# Reshaping a nanobody's interface with an NlpC/P60 domain-containing protein

The target is an NlpC/P60 domain-containing protein from Pseudomonadota.

Target sequence, possibly a single domain: MRALILSEARSWIGTPYHHQMSVKGAGCDCLGLVRGVWRALCGPEPEVLPPYAPDWSERTGIDTLSAAAGRWLVPLEALHARPGDVLLFRYAPNGFARHCAILSEPDRILHAWRGQSVCETALGPFWRRRISGAYAFPQN

Starting nanobody, numbered sequentially along the chain: QLQLVESGGGLVQAGGSMRLSCAASGSFTNLVFGWHRQAPGKQRELVAAIGNRVSVYDDSVKGRFTISRDNTKNTVYLQMNSLKVEDTAVYYCARDLSLVTDEYYWGQGTQVTVSS

Structure prediction before any mutation:
């Protein structure tokens, strides 16, 4: 299953950044990449996500990205994350999760970030100190 | 109870073709299945895997093997073309049980022998 996750995620490389979109080659955001891999592997998404604003978590007081990850995926210790796992990131200490990526190699991630197309970048010190959670794709 | 039953193996000449089948009892739709193989004295290796809309292949079989599924028959297939002596192995159908612990459910296996 991990090889299938990574093969699908890499096939999204070059997909343009579009907020709340999840269409390979046409547009996605960071969550849209994970949603697309889900549909390719696991079938229909388990819930219809409401339209989300950039301040989604702050307006509700709930870490909505982490909560959704807990519903869709299987939580695991970040130190045990392996290629094919989903990482969540926070920007501020004790803040809410604001970004997600798929771990592609022990030191690299696949993501759509800052309006950039889906790409593979280093999981360097910036991202490592901002990891707020790690999750595996489920088996049902 | 989950069962995976492989069939379709046997003896074939190099350059020939063969189709393996894996009949699953229990849950099937929206699950990931794989074909693995083990040659004598070697570790079991992934050959191909199939999800809902996507498949992946080991580089050694890409372009020669095709994994497919029929959700109405709860069956996974491996079409093997342009067979080589190096493809000789026991072929196992598998379903991942946990990505966290790397648990699998394995079929009994079917022998494929490619003669030169």
């Amino acid at each position: 299953m991990r090889a299938l996750i990574l093969s699908e995620a890499r096939s999204w490389i070059g997909t343009p950044y579009h907020h709340q979109m999840s269409v390979k080659g046409a547009g996605c955001d960071c969550l849209g990449l994970v949603r697309g891999v889900w549909r390719a592997l696991c079938g229909p998404e388990p819930e219809v996500l409401p339209p989300y604003a950039p301040d989604w978590s702050e307006r509700t007081g709930i870490d909505t990205l982490s909560a959704a990850a807990g519903r869709w995926l299987v939580p695991l210790e970040a130190l045990h994350a392996r290629p094919g796992d989903v990482l969540l990131f926070r920007y501020a200490p004790n803040g809410f999760a604001r970004h997600c990526a798929i771990l592609s190699e022990p030191d690299r991630i696949l993501h759509a970030w800052r309006g950039q197309s889906v790409c593979e970048t280093a999981l360097g010190p910036f991202w490592r100190r901002r990891i707020s959670g790690a999750y595996a794709f489920p088996q049902n | 109870q989950l069962q995976l039953v492989e069939s379709g193996g046997g003896l074939v000449q190099a350059g020939g073709s063969m189709r393996l089948s894996c009949a699953a009892s229990g849950s099937f739709t929206n699950l990931v299945f794989g074909w693995h193989r083990q040659a004598p004295g070697k570790q079991r290796e992934l050959v191909a895997a199939i999800g809902n809309r996507v498949s992946v292949y080991d580089d050694s079989v890409k372009g020669r093997f095709t994994i497919s599924r029929d959700n109405t028959k709860n069956t996974v297939y491996l079409q093997m073309n342009s067979l080589k002596v190096e493809d000789t192995a026991v072929y196992y159908c598998a379903r991942d049980l946990s990505l966290v612990t790397d648990e699998y459910y394995w079929g009994q296996g079917t022998q494929v022998t490619v003669s030169s």

Every structure and every verdict on binding here comes from computation, not from experiment.

## CDR1 and CDR3 at the target surface

The first variant, N30L in CDR1, ranks far lower than the starting design. The binder's Asn30 rests against target Cys42, whereas with leucine the nanobody has no reliable predicted placement. A branched, nonpolar side chain may fit this spot poorly. The starting design remains the template, the best design so far and the basis for the next change.

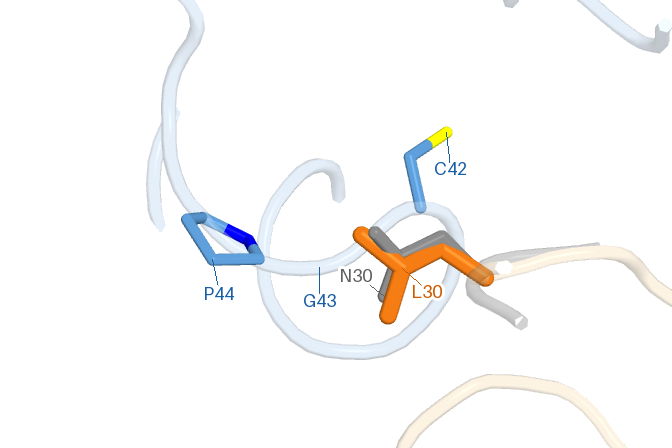
N30L near target Cys42, Gly43 and Pro44, with the old side chain in gray, the new one in orange and target residues in blue. Throughout, dashed lines are the polar contacts of just the one model drawn; the text counts only contacts that most of the models share.

L99F, in CDR3, is expected to be a much stronger binder. Leu99 lies against target Met1, Arg2 and Phe137. Phenylalanine gives up Met1 but adds target Ile5, Leu41 and Gln139, while its backbone keeps the hydrogen bonds to target Arg2 and Arg82. The larger ring probably fills this partly hydrophobic site more completely.

Other binder residues adjust too: Val100 gains a backbone hydrogen bond to target Arg82, for example, while Asp96 loses its bond to the backbone of target Met1. L99F enters the template.

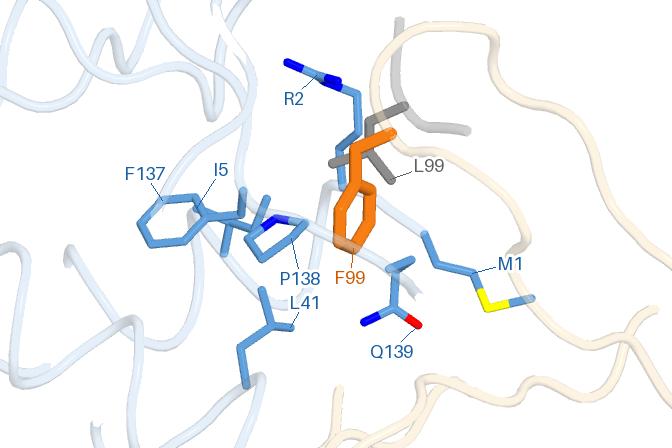
L99F among target Met1, Arg2, Ile5, Leu41, Phe137 and Gln139.

## Around target Met1 and Leu4

A49L, in CDR2, is predicted to impair binding severely. The methyl group of binder Ala49 already touches target Met1 and Leu4, and the leucine variant yields no dependable model of the complex. When so short a side chain reaches the target, there may be no room for a longer one. Alanine stays.

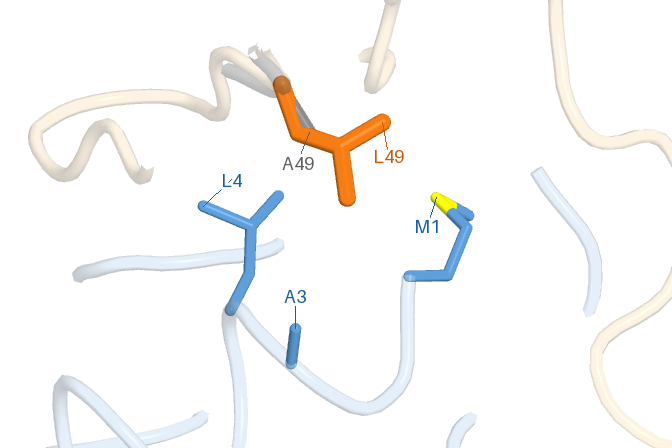
A49L beside target Met1, Ala3 and Leu4.

With V32P in CDR1, the design ranks far below the template. Binder Val32 nestles among target Met1, Leu4, Leu41 and Gln139, and its backbone hydrogen-bonds to that glutamine. The proline variant cannot be placed with confidence. Proline restricts the backbone and lacks an amide hydrogen, so it could disturb both packing and hydrogen bonding. Valine is retained.

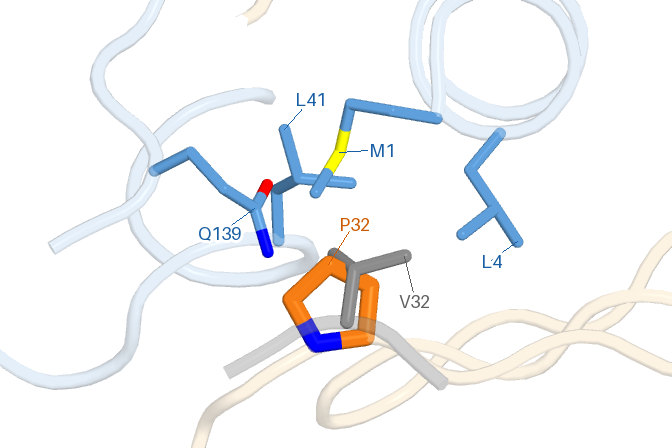
V32P with target Met1, Leu4, Leu41 and Gln139.

The CDR2 variant I50F is expected to be a weaker binder. Isoleucine and phenylalanine both merely graze target Leu4, and binder Asp96 even regains its hydrogen bond to the backbone of target Met1. The contacts do not explain the decline, and the change is dropped.

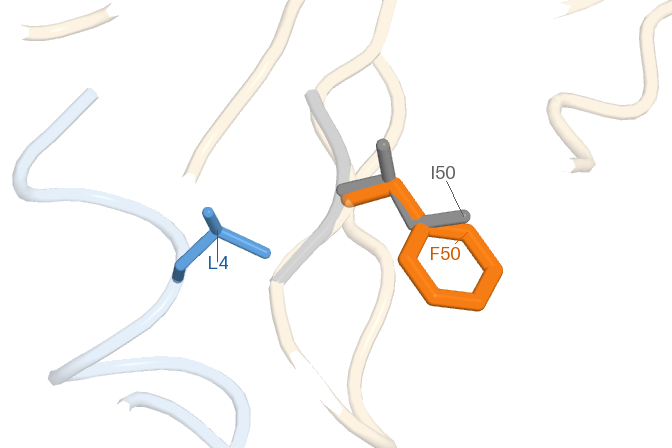
I50F next to target Leu4.

## CDR3 and the ends of the target chain

L97N is predicted to impair binding. Binder Leu97 only brushes target Gln139, and asparagine is in similarly light contact with target Gln139 and Asn140. Since no substantial contact is lost, the cause is unclear, though leucine might help CDR3 hold its shape. The template keeps Leu97.

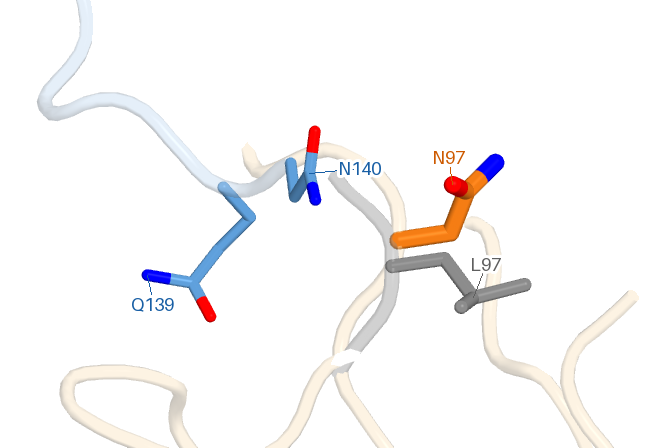
L97N near target Gln139 and Asn140.

Further along CDR3, Y104L leaves the ranking about the same. Binder Tyr104 leans on target Met1 and hydrogen-bonds to its backbone, while leucine hardly reaches it. Gains elsewhere may compensate: binder Leu46 now touches that methionine, binder Asp96 bonds to its backbone, and binder Leu31 meets target Gln139. With no clear advantage, the change is not adopted.

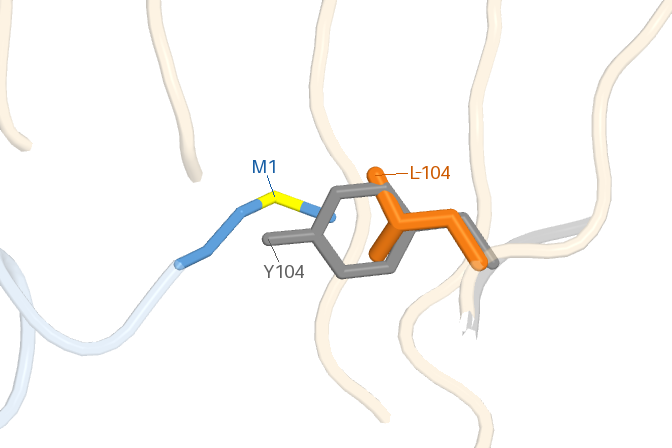
Y104L beside target Met1.

D96L, also in CDR3, is predicted to improve binding. In the template, Asp96 sits against target Met1 without hydrogen-bonding to it. Leucine keeps that contact and extends to target Gln139, which binder Leu31 now meets as well. Shielding an unpaired charge from water is costly, so a nonpolar residue plausibly makes a better neighbor for methionine. Binder Ala49 loses touch with target Met1, and binder Val54 with target Glu8, but the trade appears worthwhile. D96L joins L99F in the template.

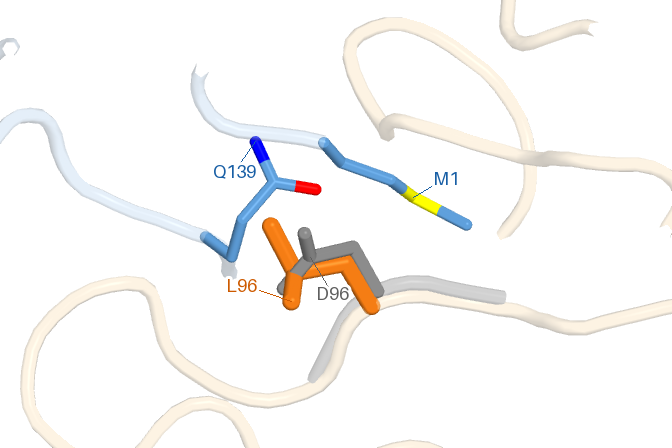
D96L with target Met1 and Gln139.

## Around target Ala40 and Leu41

R53V, in CDR2, ranks about level with the template. Binder Arg53 places its positive charge close to that of target Arg39. Valine removes this possible repulsion and settles against target Ala40. Both versions hydrogen-bond backbone to backbone with that alanine, which suggests that the main chain matters more here than the side chain. Arg53 remains.

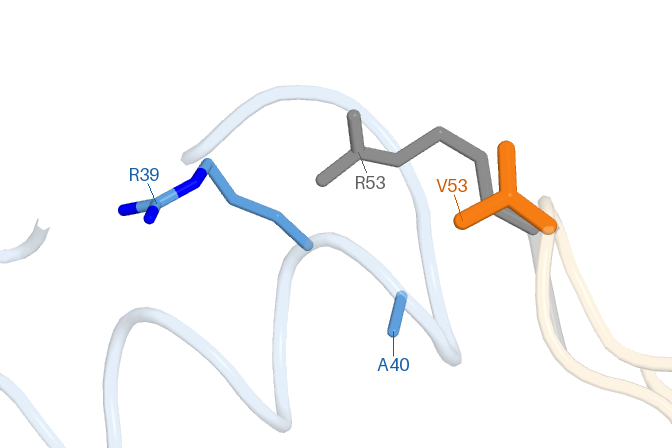
R53V near target Arg39 and Ala40.

The CDR3 variant F99Y is expected to be a weaker binder. Tyrosine preserves the backbone hydrogen bonds to target Arg2 and Arg82 and picks up target Met1 and Pro138. However, it loses target Leu41, as does binder Val32. The added hydroxyl may be unwelcome in the hydrophobic part of the site and nudge the ring aside. Of the residues tried here, only phenylalanine settles against that leucine, and it stays.

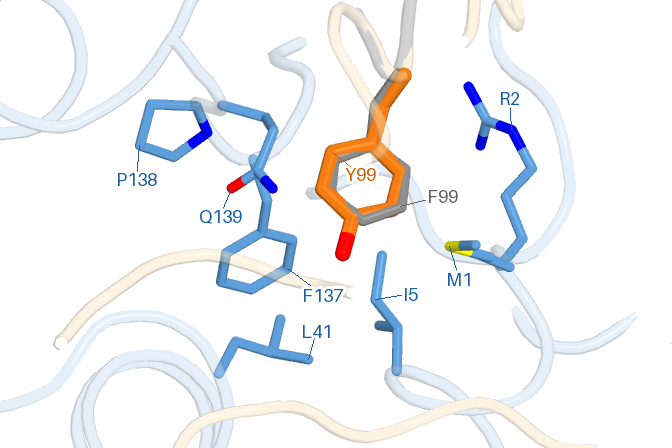
F99Y among target Met1, Arg2, Ile5, Leu41, Phe137, Pro138 and Gln139.

Back in CDR2, V54F ranks far lower. Binder Val54 fits against target Leu4 and Ala40, both in helices, and with phenylalanine no trustworthy arrangement of the complex emerges. The space between those helices probably suits a compact side chain and cannot take a ring. The template is unchanged.

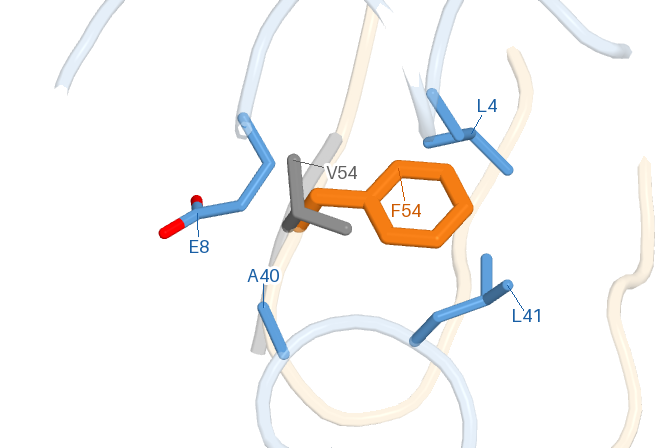
V54F, with the variant laid onto the template's pose, near target Leu4, Glu8, Ala40 and Leu41.

## The CDR2 and CDR1 rim

S55T is predicted to leave binding essentially unchanged. Binder Ser55 skims target Leu4, and threonine skims both target Leu4 and Ser7. The extra methyl group seems to be tolerated without adding useful packing, so serine is kept.

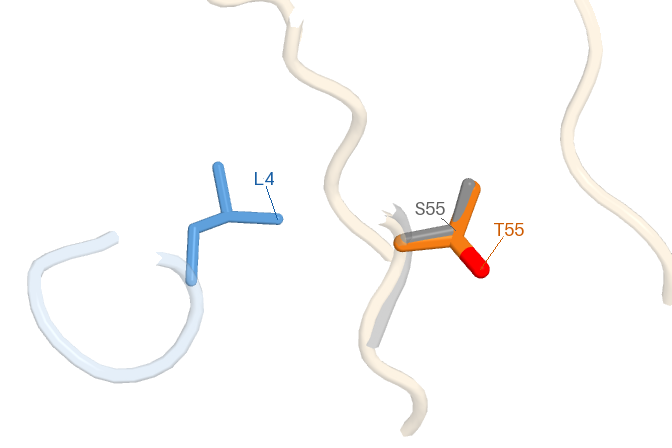
S55T next to target Leu4.

In CDR1, L31V ranks about the same as the template. Binder Leu31 lies against target Gln139 and Asn140, which the shorter valine scarcely reaches. Meanwhile, binder Arg95 gains a hydrogen bond to the backbone of target Asn140. Either that bond offsets the loss, or packing against the very end of the chain contributes little. Leu31 stays.

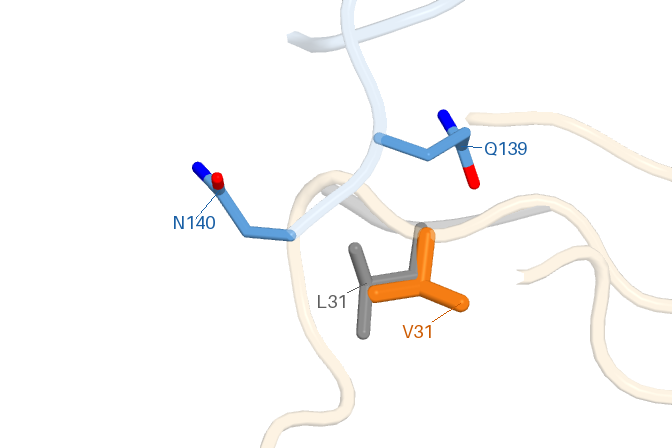
L31V beside target Gln139 and Asn140.

The CDR2 variant S55Y is expected to be a much weaker binder. Where serine lightly touches target Leu4, tyrosine finds no consistent partner, and the nanobody shifts on the target. Given that threonine is tolerated, the likely problem is bulk: even a position with little contact can lack room for a ring. The change is discarded.

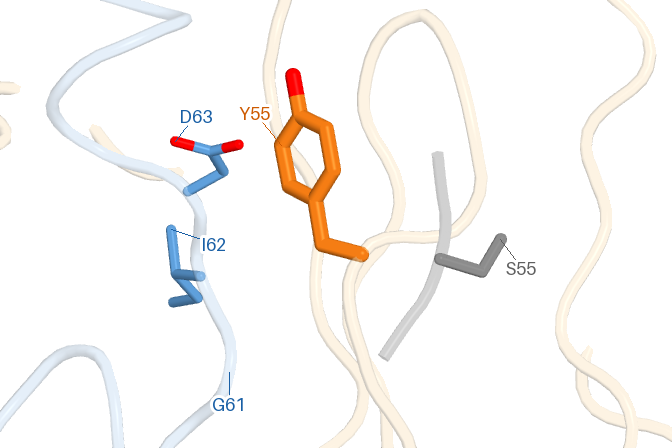
S55Y, with the template laid onto the variant's pose, shown with target Gly61, Ile62 and Asp63.

N30G, in CDR1, is predicted to improve binding. Binder Asn30 rests on target Cys42, whereas glycine makes only glancing contact with target Leu41, Cys42 and Gln139, so added packing does not explain the gain. Together with the result for leucine, this suggests that removing the side chain relieves crowding or lets the loop take a more suitable shape. N30G is carried forward.

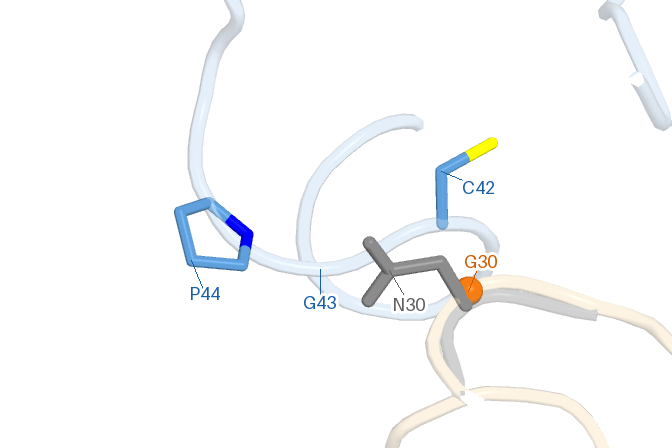
N30G near target Cys42, Gly43 and Pro44.

## The interface as a whole

The best design combines N30G/D96L/L99F. It ranks far higher than the start, and its interface is predicted with confidence.

Its sequence: QLQLVESGGGLVQAGGSMRLSCAASGSFTGLVFGWHRQAPGKQRELVAAIGNRVSVYDDSVKGRFTISRDNTKNTVYLQMNSLKVEDTAVYYCARLLSFVTDEYYWGQGTQVTVSS

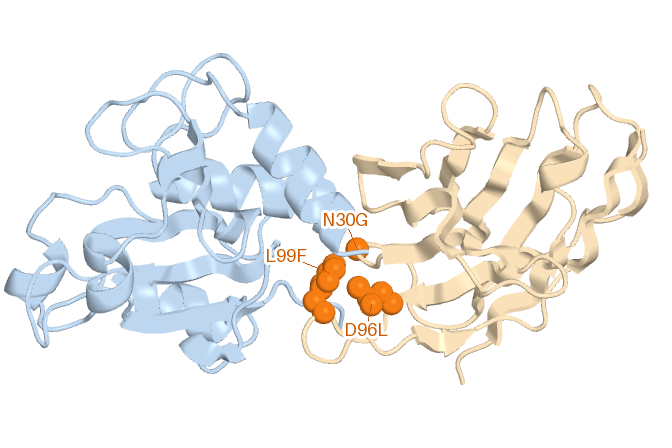
The whole final complex, with the target in pale blue, the binder in pale orange and the side chains that differ from the start as orange spheres.

Against this target, the predictions favor nonpolar side chains matched to the available space. In the binder's CDR3, they prefer phenylalanine at 99 to leucine or tyrosine, for the site lined by target Ile5, Leu41 and Phe137. At binder position 96, they prefer leucine to aspartate beside target Met1. Compact binder residues Val32, Ala49 and Val54 cover target Leu4, and glycine is the favored choice at binder position 30.

Polar contacts complete the modelled interface. Binder Asn52 and Arg53 hydrogen-bond to the target backbone from Arg39 to Leu41, and binder Asp102 forms a salt bridge with target Arg82, although no variant tests positions 52 or 102. The binder has some latitude at 31, 53 and 104, and position 55 accepts serine or threonine.

The predictions argue most strongly against proline at binder position 32, leucine at 30 or 49, and aromatic rings at 54 or 55. They also disfavor phenylalanine at 50 and asparagine at 97, even though those positions hardly touch the target.